Mutating a nanobody against a nuclear transport factor 2 family protein

The target is a nuclear transport factor 2 family protein from Virgibacillus: MNRKQAYDFLTEVYQEILVAMRIEKIPYYFSKNYIQTTDGVSSNITEFTNHISALNEVVNSISISPFYDFLFDEKKQTVTLRYTVAVDKIDGNTGEIEVIAIFELSDNLILRCNEQSCPLNQDEELKQLAKINY

The starting nanobody, numbered sequentially rather than by an antibody scheme: QVQLVESGGGVVQAGGSLRLSCAASGSISNAFIIAWYRQAPGNVRRLVAAIYPRIGFANYEDSVRGRFTISRDNAENTVSLQMNSLKPEDTAIYYCNVDFGGGTRRGSDDSWGQGTQVTVSS

The predicted pose of the binder on its target:
């Protein structure tokens, strides 16, 4: 991918997989060998899919900001980006999380992601939401 | 929503070629994904190839990479799958699908055509 393609690709990934939670579309965007590391905890493609399913059971909506720090290395096919997640939970709790993530792309798919999350209001419940498994 | 009609299936010997076509009743130029799926008897429907019109590339299942080519022709409402070096394991019903994005949180009810049968004899 070039820089514009990588930006548009990751925008589409977040909209379809995180915001819309269309788990059936994960194979369009993620390698079968995908590994996600979030706050030091690693998940394979199956565990990642279960995480998205678990979010669907506990949230009314998720939205994201535009990417406000988007850095792309075309030769390495590697993206560093930052954004904010806004969460509205079914129980009425709301909150915001800042994320910094590094994506490695291979064959026009996401092969790896390493990310760190920071709740903006120190809410322990939001920290647990980022780590939920189902 | 658009209506999709697949065509170009048939019976061919191993090593042969077929070109599938998918005609849409309306514009597909702003779709998120345009894809071909296949379903062999007793199996689930599986992704074969996808075009990402807004991003500008295509992806393929590993078993068809280098043999199959997904493309849009000069009419924006038609998608093709060129299938070369066909093998008996490519025998399936082939379906096209268009995703405009903005489906429900738990996915959307997909509308599928009847598909087109491809049979590869050895």
């Amino acid at each position: 991918m070039n820089r514009k393609q990588a930006y548009d690709f990751l925008t589409e990934v977040y909209q379809e997989i995180l915001v819309a939670m269309r788990i059936e579309k994960i194979p369009y965007y993620f390698s079968k060998n995908y590994i996600q590391t979030t706050d030091g905890v690693s998940s394979n493609i199956t565990e990642f899919t279960n995480h998205i399913s678990a979010l669907n059971e506990v949230v009314n909506s998720i939205s994201i900001s535009p990417f406000y720090d988007f850095l792309f290395d075309e030769k390495k096919q590697t993206v560093t980006l930052r954004y904010t997640v806004a969460v509205d939970k079914i129980d009425g709790n709301t909150g915001e999380i800042e994320v910094i993530a590094i994506f490695e792309l291979s064959d026009n798919l996401i092969l790896r992601c390493n990310e760190q999350s920071c709740p903006l209001n120190q809410d322990e419940e939001l920290k647990q939401l980022a780590k939920i498994n189902y | 929503q658009v209506q999709l009609v697949e065509s170009g299936g048939g019976v061919v010997q191993a090593g042969g070629s077929l070109r599938l076509s998918c005609a849409a009743s309306g514009s597909i130029s702003n779709a998120f994904i345009i894809a071909w799926y296949r379903q062999a008897p007793g199996n689930v429907r599986r992704l074969v190839a996808a075009i990402y019109p807004r991003i500008g590339f295509a992806n393929y299942e590993d078993s068809v990479r280098g043999r199959f080519t997904i493309s849009r022709d000069n009419a924006e409402n038609t998608v093709s799958l060129q299938m070369n070096s066909l093998k008996p394991e490519d025998t399936a019903i082939y379906y096209c699908n268009v995703d405009f994005g903005g489906g429900t949180r738990r996915g959307s009810d997909d509308s599928w055509g009847q598909g087109t049968q491809v049979t590869v004899s050895s």

None of these binders has been made or tested, so every structure and binding effect is a prediction.

1. Does Phe57→Ile, in the binder's CDR2, reduce predicted affinity? Result: No, it raises it. Isoleucine keeps the ring's contacts with target Met1, Phe9 and Asn108 and adds Gln5, while the neighbouring binder Ala58 gains a backbone hydrogen bond to Asn108. The smaller side chain may let the loop settle closer. This variant becomes the working design, the basis for further mutations and comparisons.

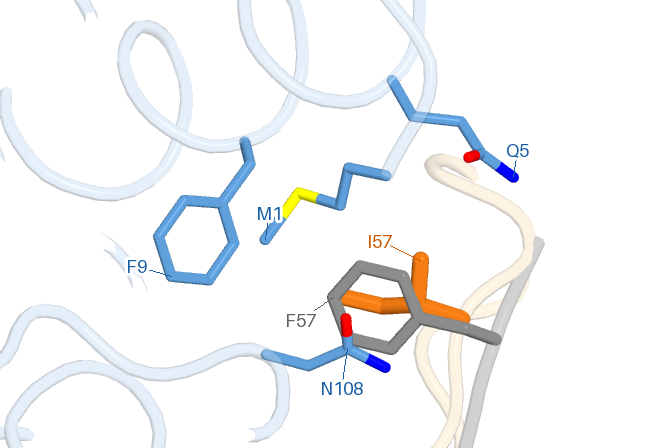
Phe57→Ile beside target Met1, Gln5, Phe9 and Asn108, with the old side chain gray, the new one orange and target residues blue. Here and below, any dashes link polar atoms that lie close in one sampled model; the text counts only contacts that most of the models share.

2. Is the variant with Phe32→Lys in CDR1 and Arg106→Gly in CDR3 a poorer binder than the working design? Result: No, it is predicted to be better. Phenylalanine lay against the target's acidic Glu12 and Glu16; lysine still touches Glu12 and forms a salt bridge with Glu16. Gly106 trades arginine's contact with target Asn56 for a backbone hydrogen bond to target Ala20. Either mutation could be responsible, and both are carried forward.

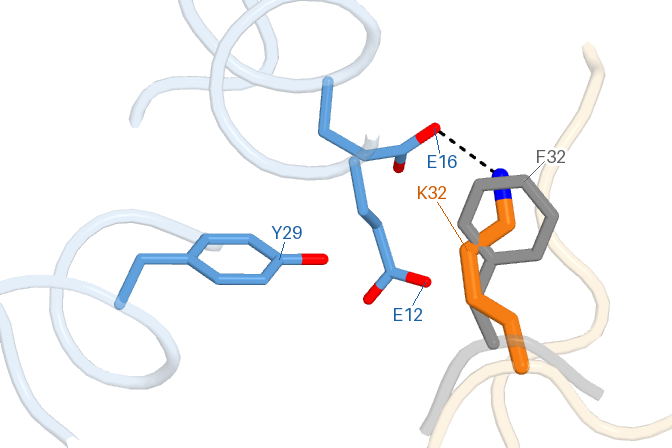
Phe32→Lys with target Glu12, Glu16 and Tyr29.

3. Is Ile55→Ala, in CDR2, beneficial, detrimental or neutral? Result: Strongly detrimental to predicted binding. Isoleucine rests on Gln5, Asp8, Phe9 and Glu12 along a target helix. Alanine reaches only Asp8 and Phe9, probably leaving the site underfilled.

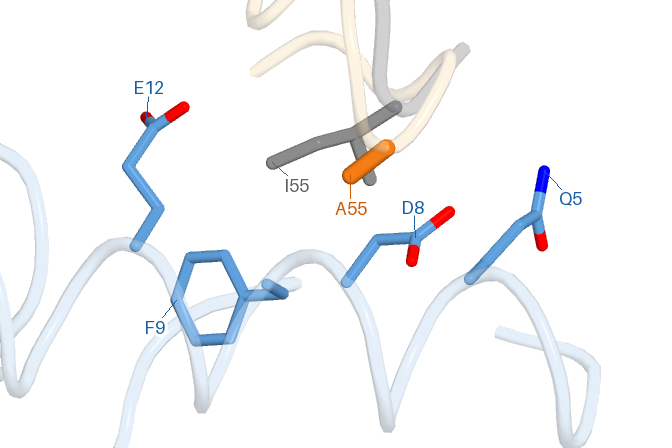
Ile55→Ala with target Gln5, Asp8, Phe9 and Glu12.

4. Ile57→Tyr in CDR2: keep or toss? Result: Toss; predicted binding worsens greatly. Isoleucine sits among target Met1, Gln5, Phe9 and Asn108, but the tyrosine variant cannot be placed reliably on the target. Since phenylalanine was accommodated here, the extra hydroxyl may be too bulky or too polar.

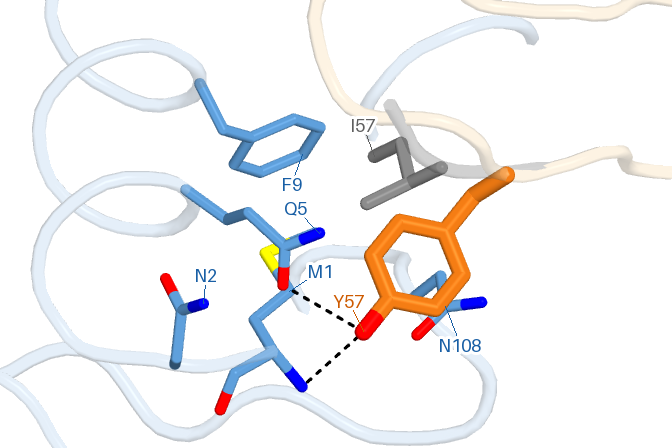
Ile57→Tyr with target Met1, Gln5, Phe9 and Asn108.

5. Would Lys32→Phe together with Ile57→Tyr make binding worse or better? Result: Far worse, by prediction, with no trustworthy model of the complex. Phenylalanine cannot form lysine's salt bridge to target Glu16, but Tyr57 alone already causes a large loss, so the cost at position 32 is unknown.

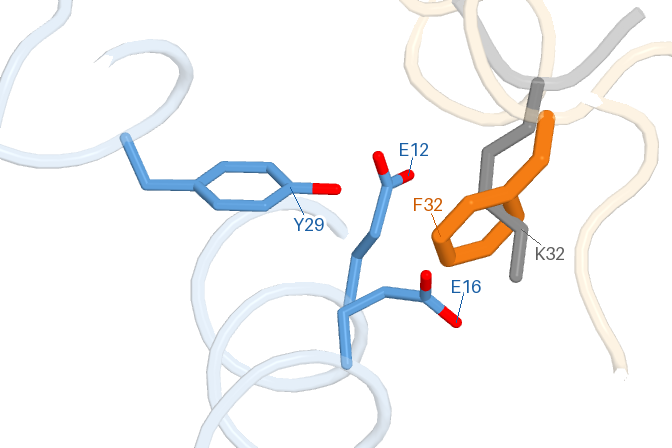
Lys32→Phe with target Glu12, Glu16 and Tyr29.

6. Do Tyr52→Pro in CDR2 and Arg105→Asp in CDR3 reduce affinity? Result: Yes, the predicted drop is large, and no convincing binding arrangement emerges. Tyr52 lay against target Tyr28 and Tyr29, while Arg105 hydrogen-bonded to target Asn56, Val59 and Asn60. Proline constrains the backbone, and aspartate lacks arginine's reach and hydrogen-bond donors; either could do the damage.

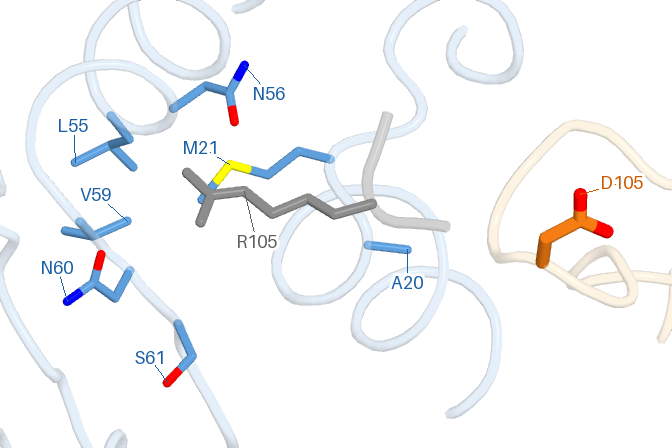
Arg105→Asp, laid onto the earlier design's pose, near target Met21, Asn56, Val59 and Asn60.

7. Is the Asn97→Ser variant, altered at the base of CDR3, a poorer binder? Result: No, it is predicted to be about equivalent. Asparagine hydrogen-bonds to target Tyr28, which the shorter serine only grazes, so that bond appears dispensable. The working design retains Asn97.

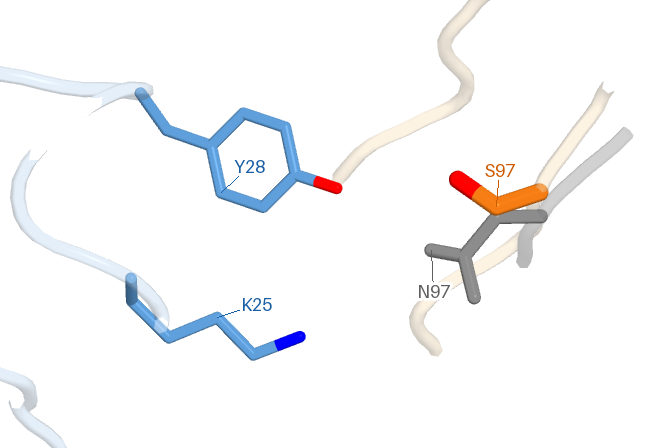
Asn97→Ser with target Lys25 and Tyr28.

8. Which label fits Ile55→Phe: beneficial, detrimental or neutral? Result: Detrimental, with a large predicted loss. The ring still meets target Asp8, Phe9 and Glu12, but packing on Gln5 disappears, and the backbone hydrogen bond to Gln5 shifts from binder Gly56 to residue 55. Taken with alanine, this suggests that the site needs a particular shape as well as bulk.

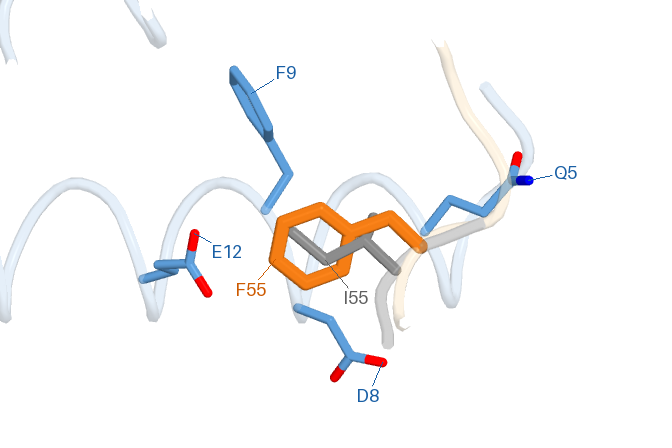
Ile55→Phe with target Gln5, Asp8, Phe9 and Glu12.

9. Ile55→Pro with Ile57→Tyr: keep or toss? Result: Toss; binding is predicted to be much worse. Both isoleucines flanking target Phe9 are gone, and the complex cannot be modelled with confidence. Proline may distort CDR2, but Tyr57 is enough to account for the outcome.

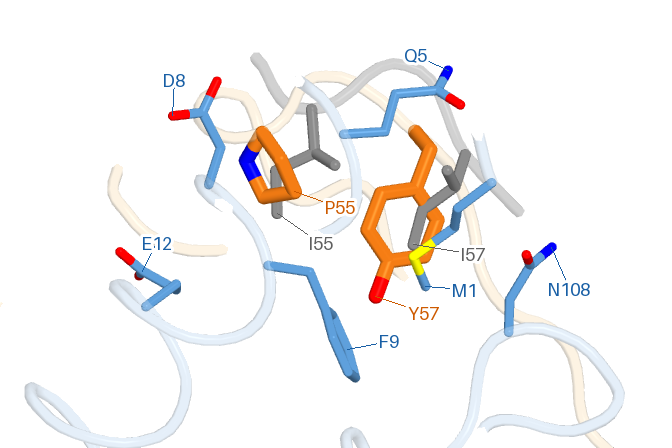
Ile55→Pro and Ile57→Tyr with target Met1, Gln5, Asp8, Phe9, Glu12 and Asn108.

10. Would Asp110→Asn, in CDR3, make binding worse or better? Result: Neither, in the prediction. Removing the charge ends a salt bridge with target Lys25, and asparagine merely brushes target Glu24. The bridge seems to add little, as is common when water competes for the charges. Asp110 stays.

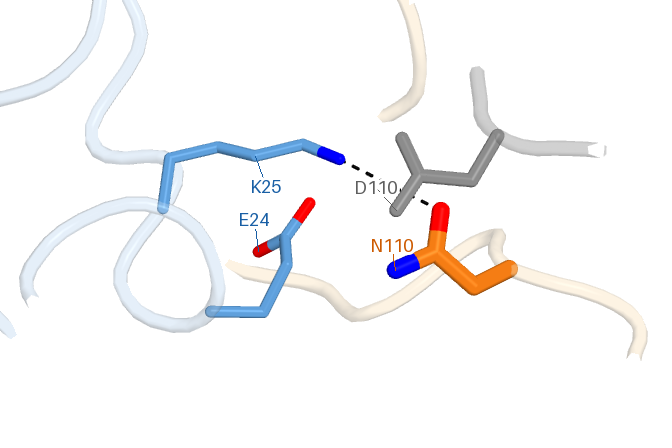
Asp110→Asn near target Glu24 and Lys25, with the old binder laid onto the new pose.

11. Does Ile33→Phe, in CDR1, reduce affinity? Result: No, predicted affinity is about the same. The ring keeps isoleucine's contacts with target Tyr28 and Tyr29 and also reaches Glu12, Glu16 and Lys25. Those additions are all charged residues, which may offer a nonpolar ring little. Ile33 remains.

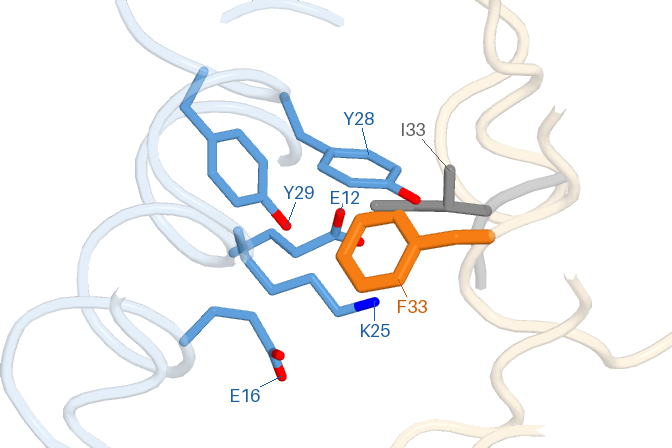
Ile33→Phe with target Glu12, Glu16, Lys25, Tyr28 and Tyr29.

12. Is the variant with Ile33→Thr in CDR1 and Asp99→Ser in CDR3 a poorer binder? Result: Yes, it is predicted to be poorer. Threonine keeps target Tyr28 but loses Tyr29. Serine gives up aspartate's salt bridges to target Arg22 and Lys25, although binder Asp109 picks up Arg22. Lost packing, lost charge pairing or both could explain it.

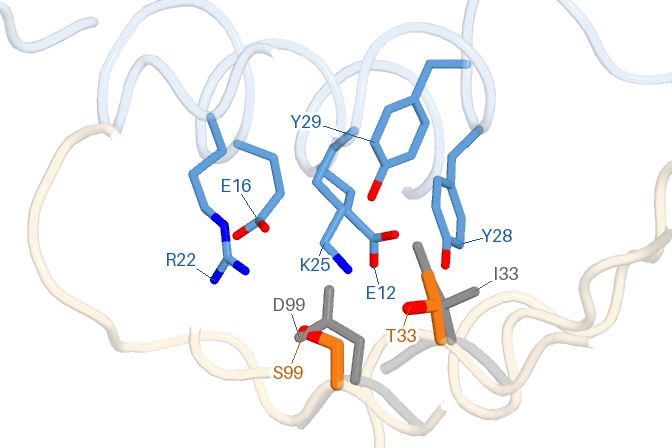
Ile33→Thr and Asp99→Ser with target Arg22, Lys25, Tyr28 and Tyr29.

13. Is Gly107→Asp, in CDR3, beneficial, detrimental or neutral? Result: Neutral for predicted binding. Glycine's backbone hydrogen bond to target Arg22 goes, as does that of binder Gly106 to target Ala20, and the aspartate hardly meets Arg22. This stretch seems adaptable, and the working design is unchanged.

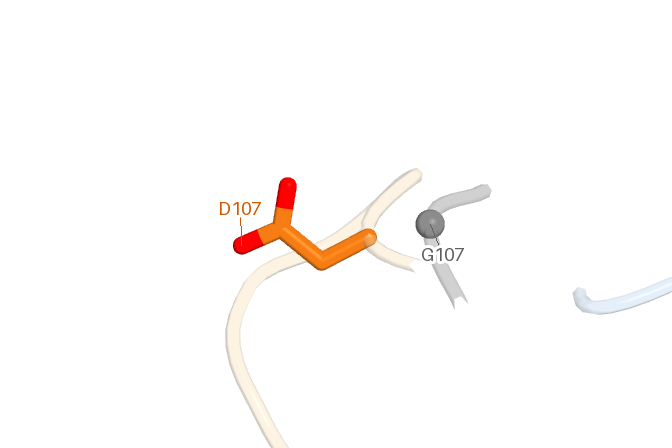
Gly107→Asp, with no target residue close enough to be drawn.

14. Tyr52→Lys with Ala58→Lys, both in CDR2: keep or toss? Result: Either; predicted binding is essentially unaffected. Lys52 preserves tyrosine's hydrogen bond to the backbone of target Tyr28 and lies against Phe9 and Tyr29, its long chain perhaps standing in for the ring. Residue 58 still bonds to target Asn108 through its backbone. Neither mutation is carried forward.

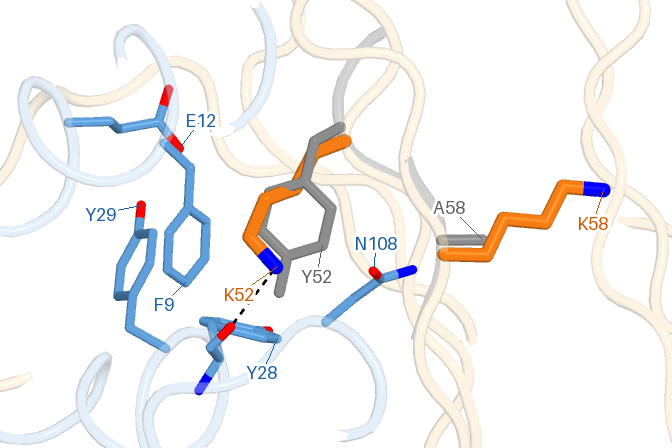
Tyr52→Lys and Ala58→Lys with target Phe9, Tyr28, Tyr29 and Asn108.

15. Would Ile55→Glu make binding worse or better? Result: Worse, by prediction. Glutamate keeps contact with target Asp8 and Phe9 but stops packing on Gln5 and brings negative charge close to Glu12, a likely repulsion. A new salt bridge from binder Arg54 to target Asp8 may soften the loss, though one from binder Arg65 to target Asp107 disappears.

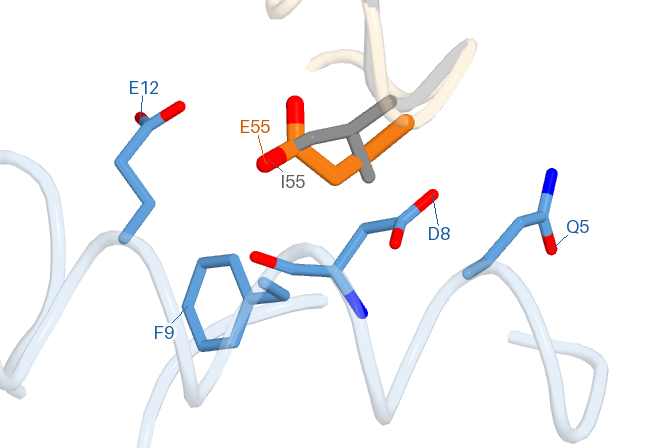
Ile55→Glu with target Gln5, Asp8, Phe9 and Glu12.

16. Do Tyr52→Trp and Ile55→Val together reduce affinity? Result: Yes, predicted affinity falls sharply. Tryptophan stays on target Tyr28 and Tyr29 without tyrosine's hydrogen bond, valine no longer reaches target Glu12, and binder Arg65 loses its salt bridge. A larger ring beside a shorter side chain may spoil the fit of CDR2, but the two effects cannot be separated.

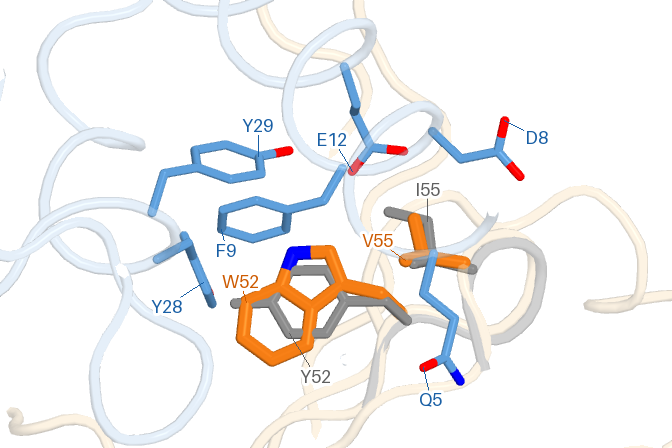
Tyr52→Trp and Ile55→Val with target Phe9, Glu12, Tyr28 and Tyr29.

17. Is the Asp110→Thr variant a poorer binder? Result: No, the prediction makes it roughly equivalent. Threonine drops the salt bridge to target Lys25 and makes no lasting contact, while binder Asp99 now packs against Lys25. As with asparagine, the charge seems optional, and the working design stands.

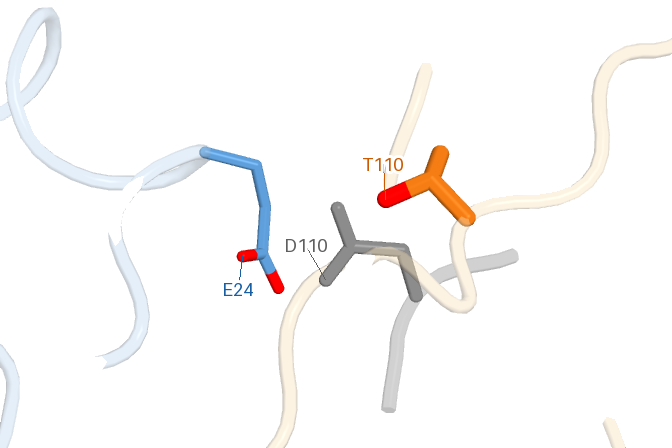
Asp110→Thr near target Glu24, with the old binder laid onto the new pose.

18. How would you label Tyr52→Phe: beneficial, detrimental or neutral? Result: Beneficial to predicted binding. The ring stays against target Tyr28 and Tyr29 while losing its hydrogen bond to the Tyr28 backbone. Elsewhere, binder Asn59 gains a hydrogen bond to target Asn108 and binder Gly106 gains one to target Met21, while Asp110 loses its salt bridge. Removing the hydroxyl may let the binder seat more favorably, and the mutation is kept.

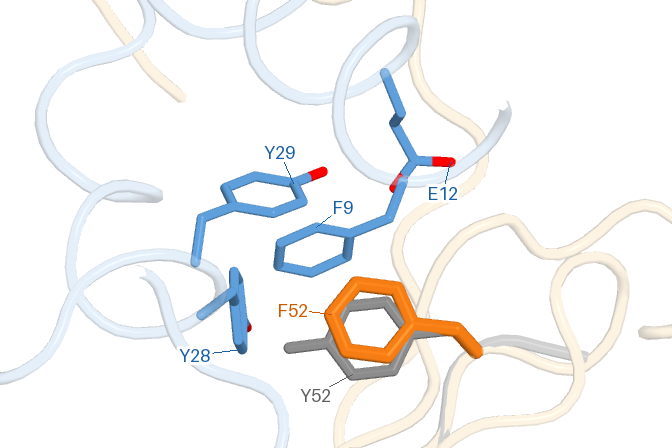
Tyr52→Phe with target Phe9, Glu12, Tyr28 and Tyr29.

The best design carries Phe32→Lys, Tyr52→Phe, Phe57→Ile and Arg106→Gly. It has a confidently modelled interface and is predicted to bind far better than the starting nanobody.

Its sequence: QVQLVESGGGVVQAGGSLRLSCAASGSISNAKIIAWYRQAPGNVRRLVAAIFPRIGIANYEDSVRGRFTISRDNAENTVSLQMNSLKPEDTAIYYCNVDFGGGTRGGSDDSWGQGTQVTVSS

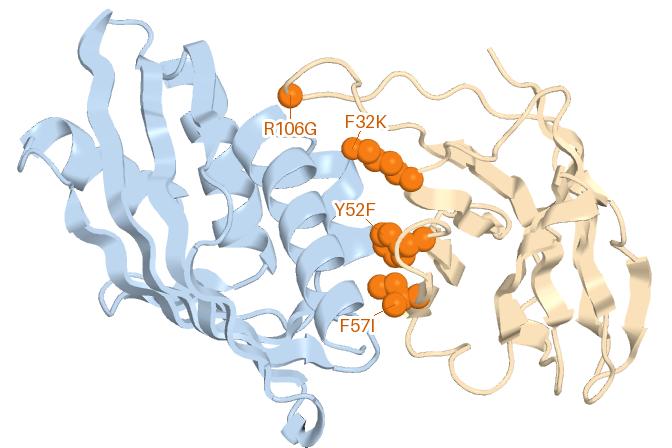
The final complex, with the target pale blue, the binder pale orange and the side chains that differ from the start as orange spheres.

What does this target want from a binder? The predictions favor isoleucine at binder positions 55 and 57, fitted around target Gln5 and Phe9. Against target Tyr28 and Tyr29, they favor phenylalanine at 52 and a sizeable nonpolar side chain at 33, either isoleucine or phenylalanine.

Around that core, the favored design pairs Lys32 with target Glu16 and Asp99 with target Lys25, and uses Arg105 and Gly106 to hydrogen-bond to the target's backbone. These four positions were only ever changed alongside others, so their individual worth is uncertain. Positions 97, 107 and 110 tolerate the substitutions tried.

The predictions argue against tyrosine at 57, against a small, aromatic or acidic residue at 55 and, more tentatively, against proline in CDR2. A close fit in that loop appears to matter more than simply adding contacts.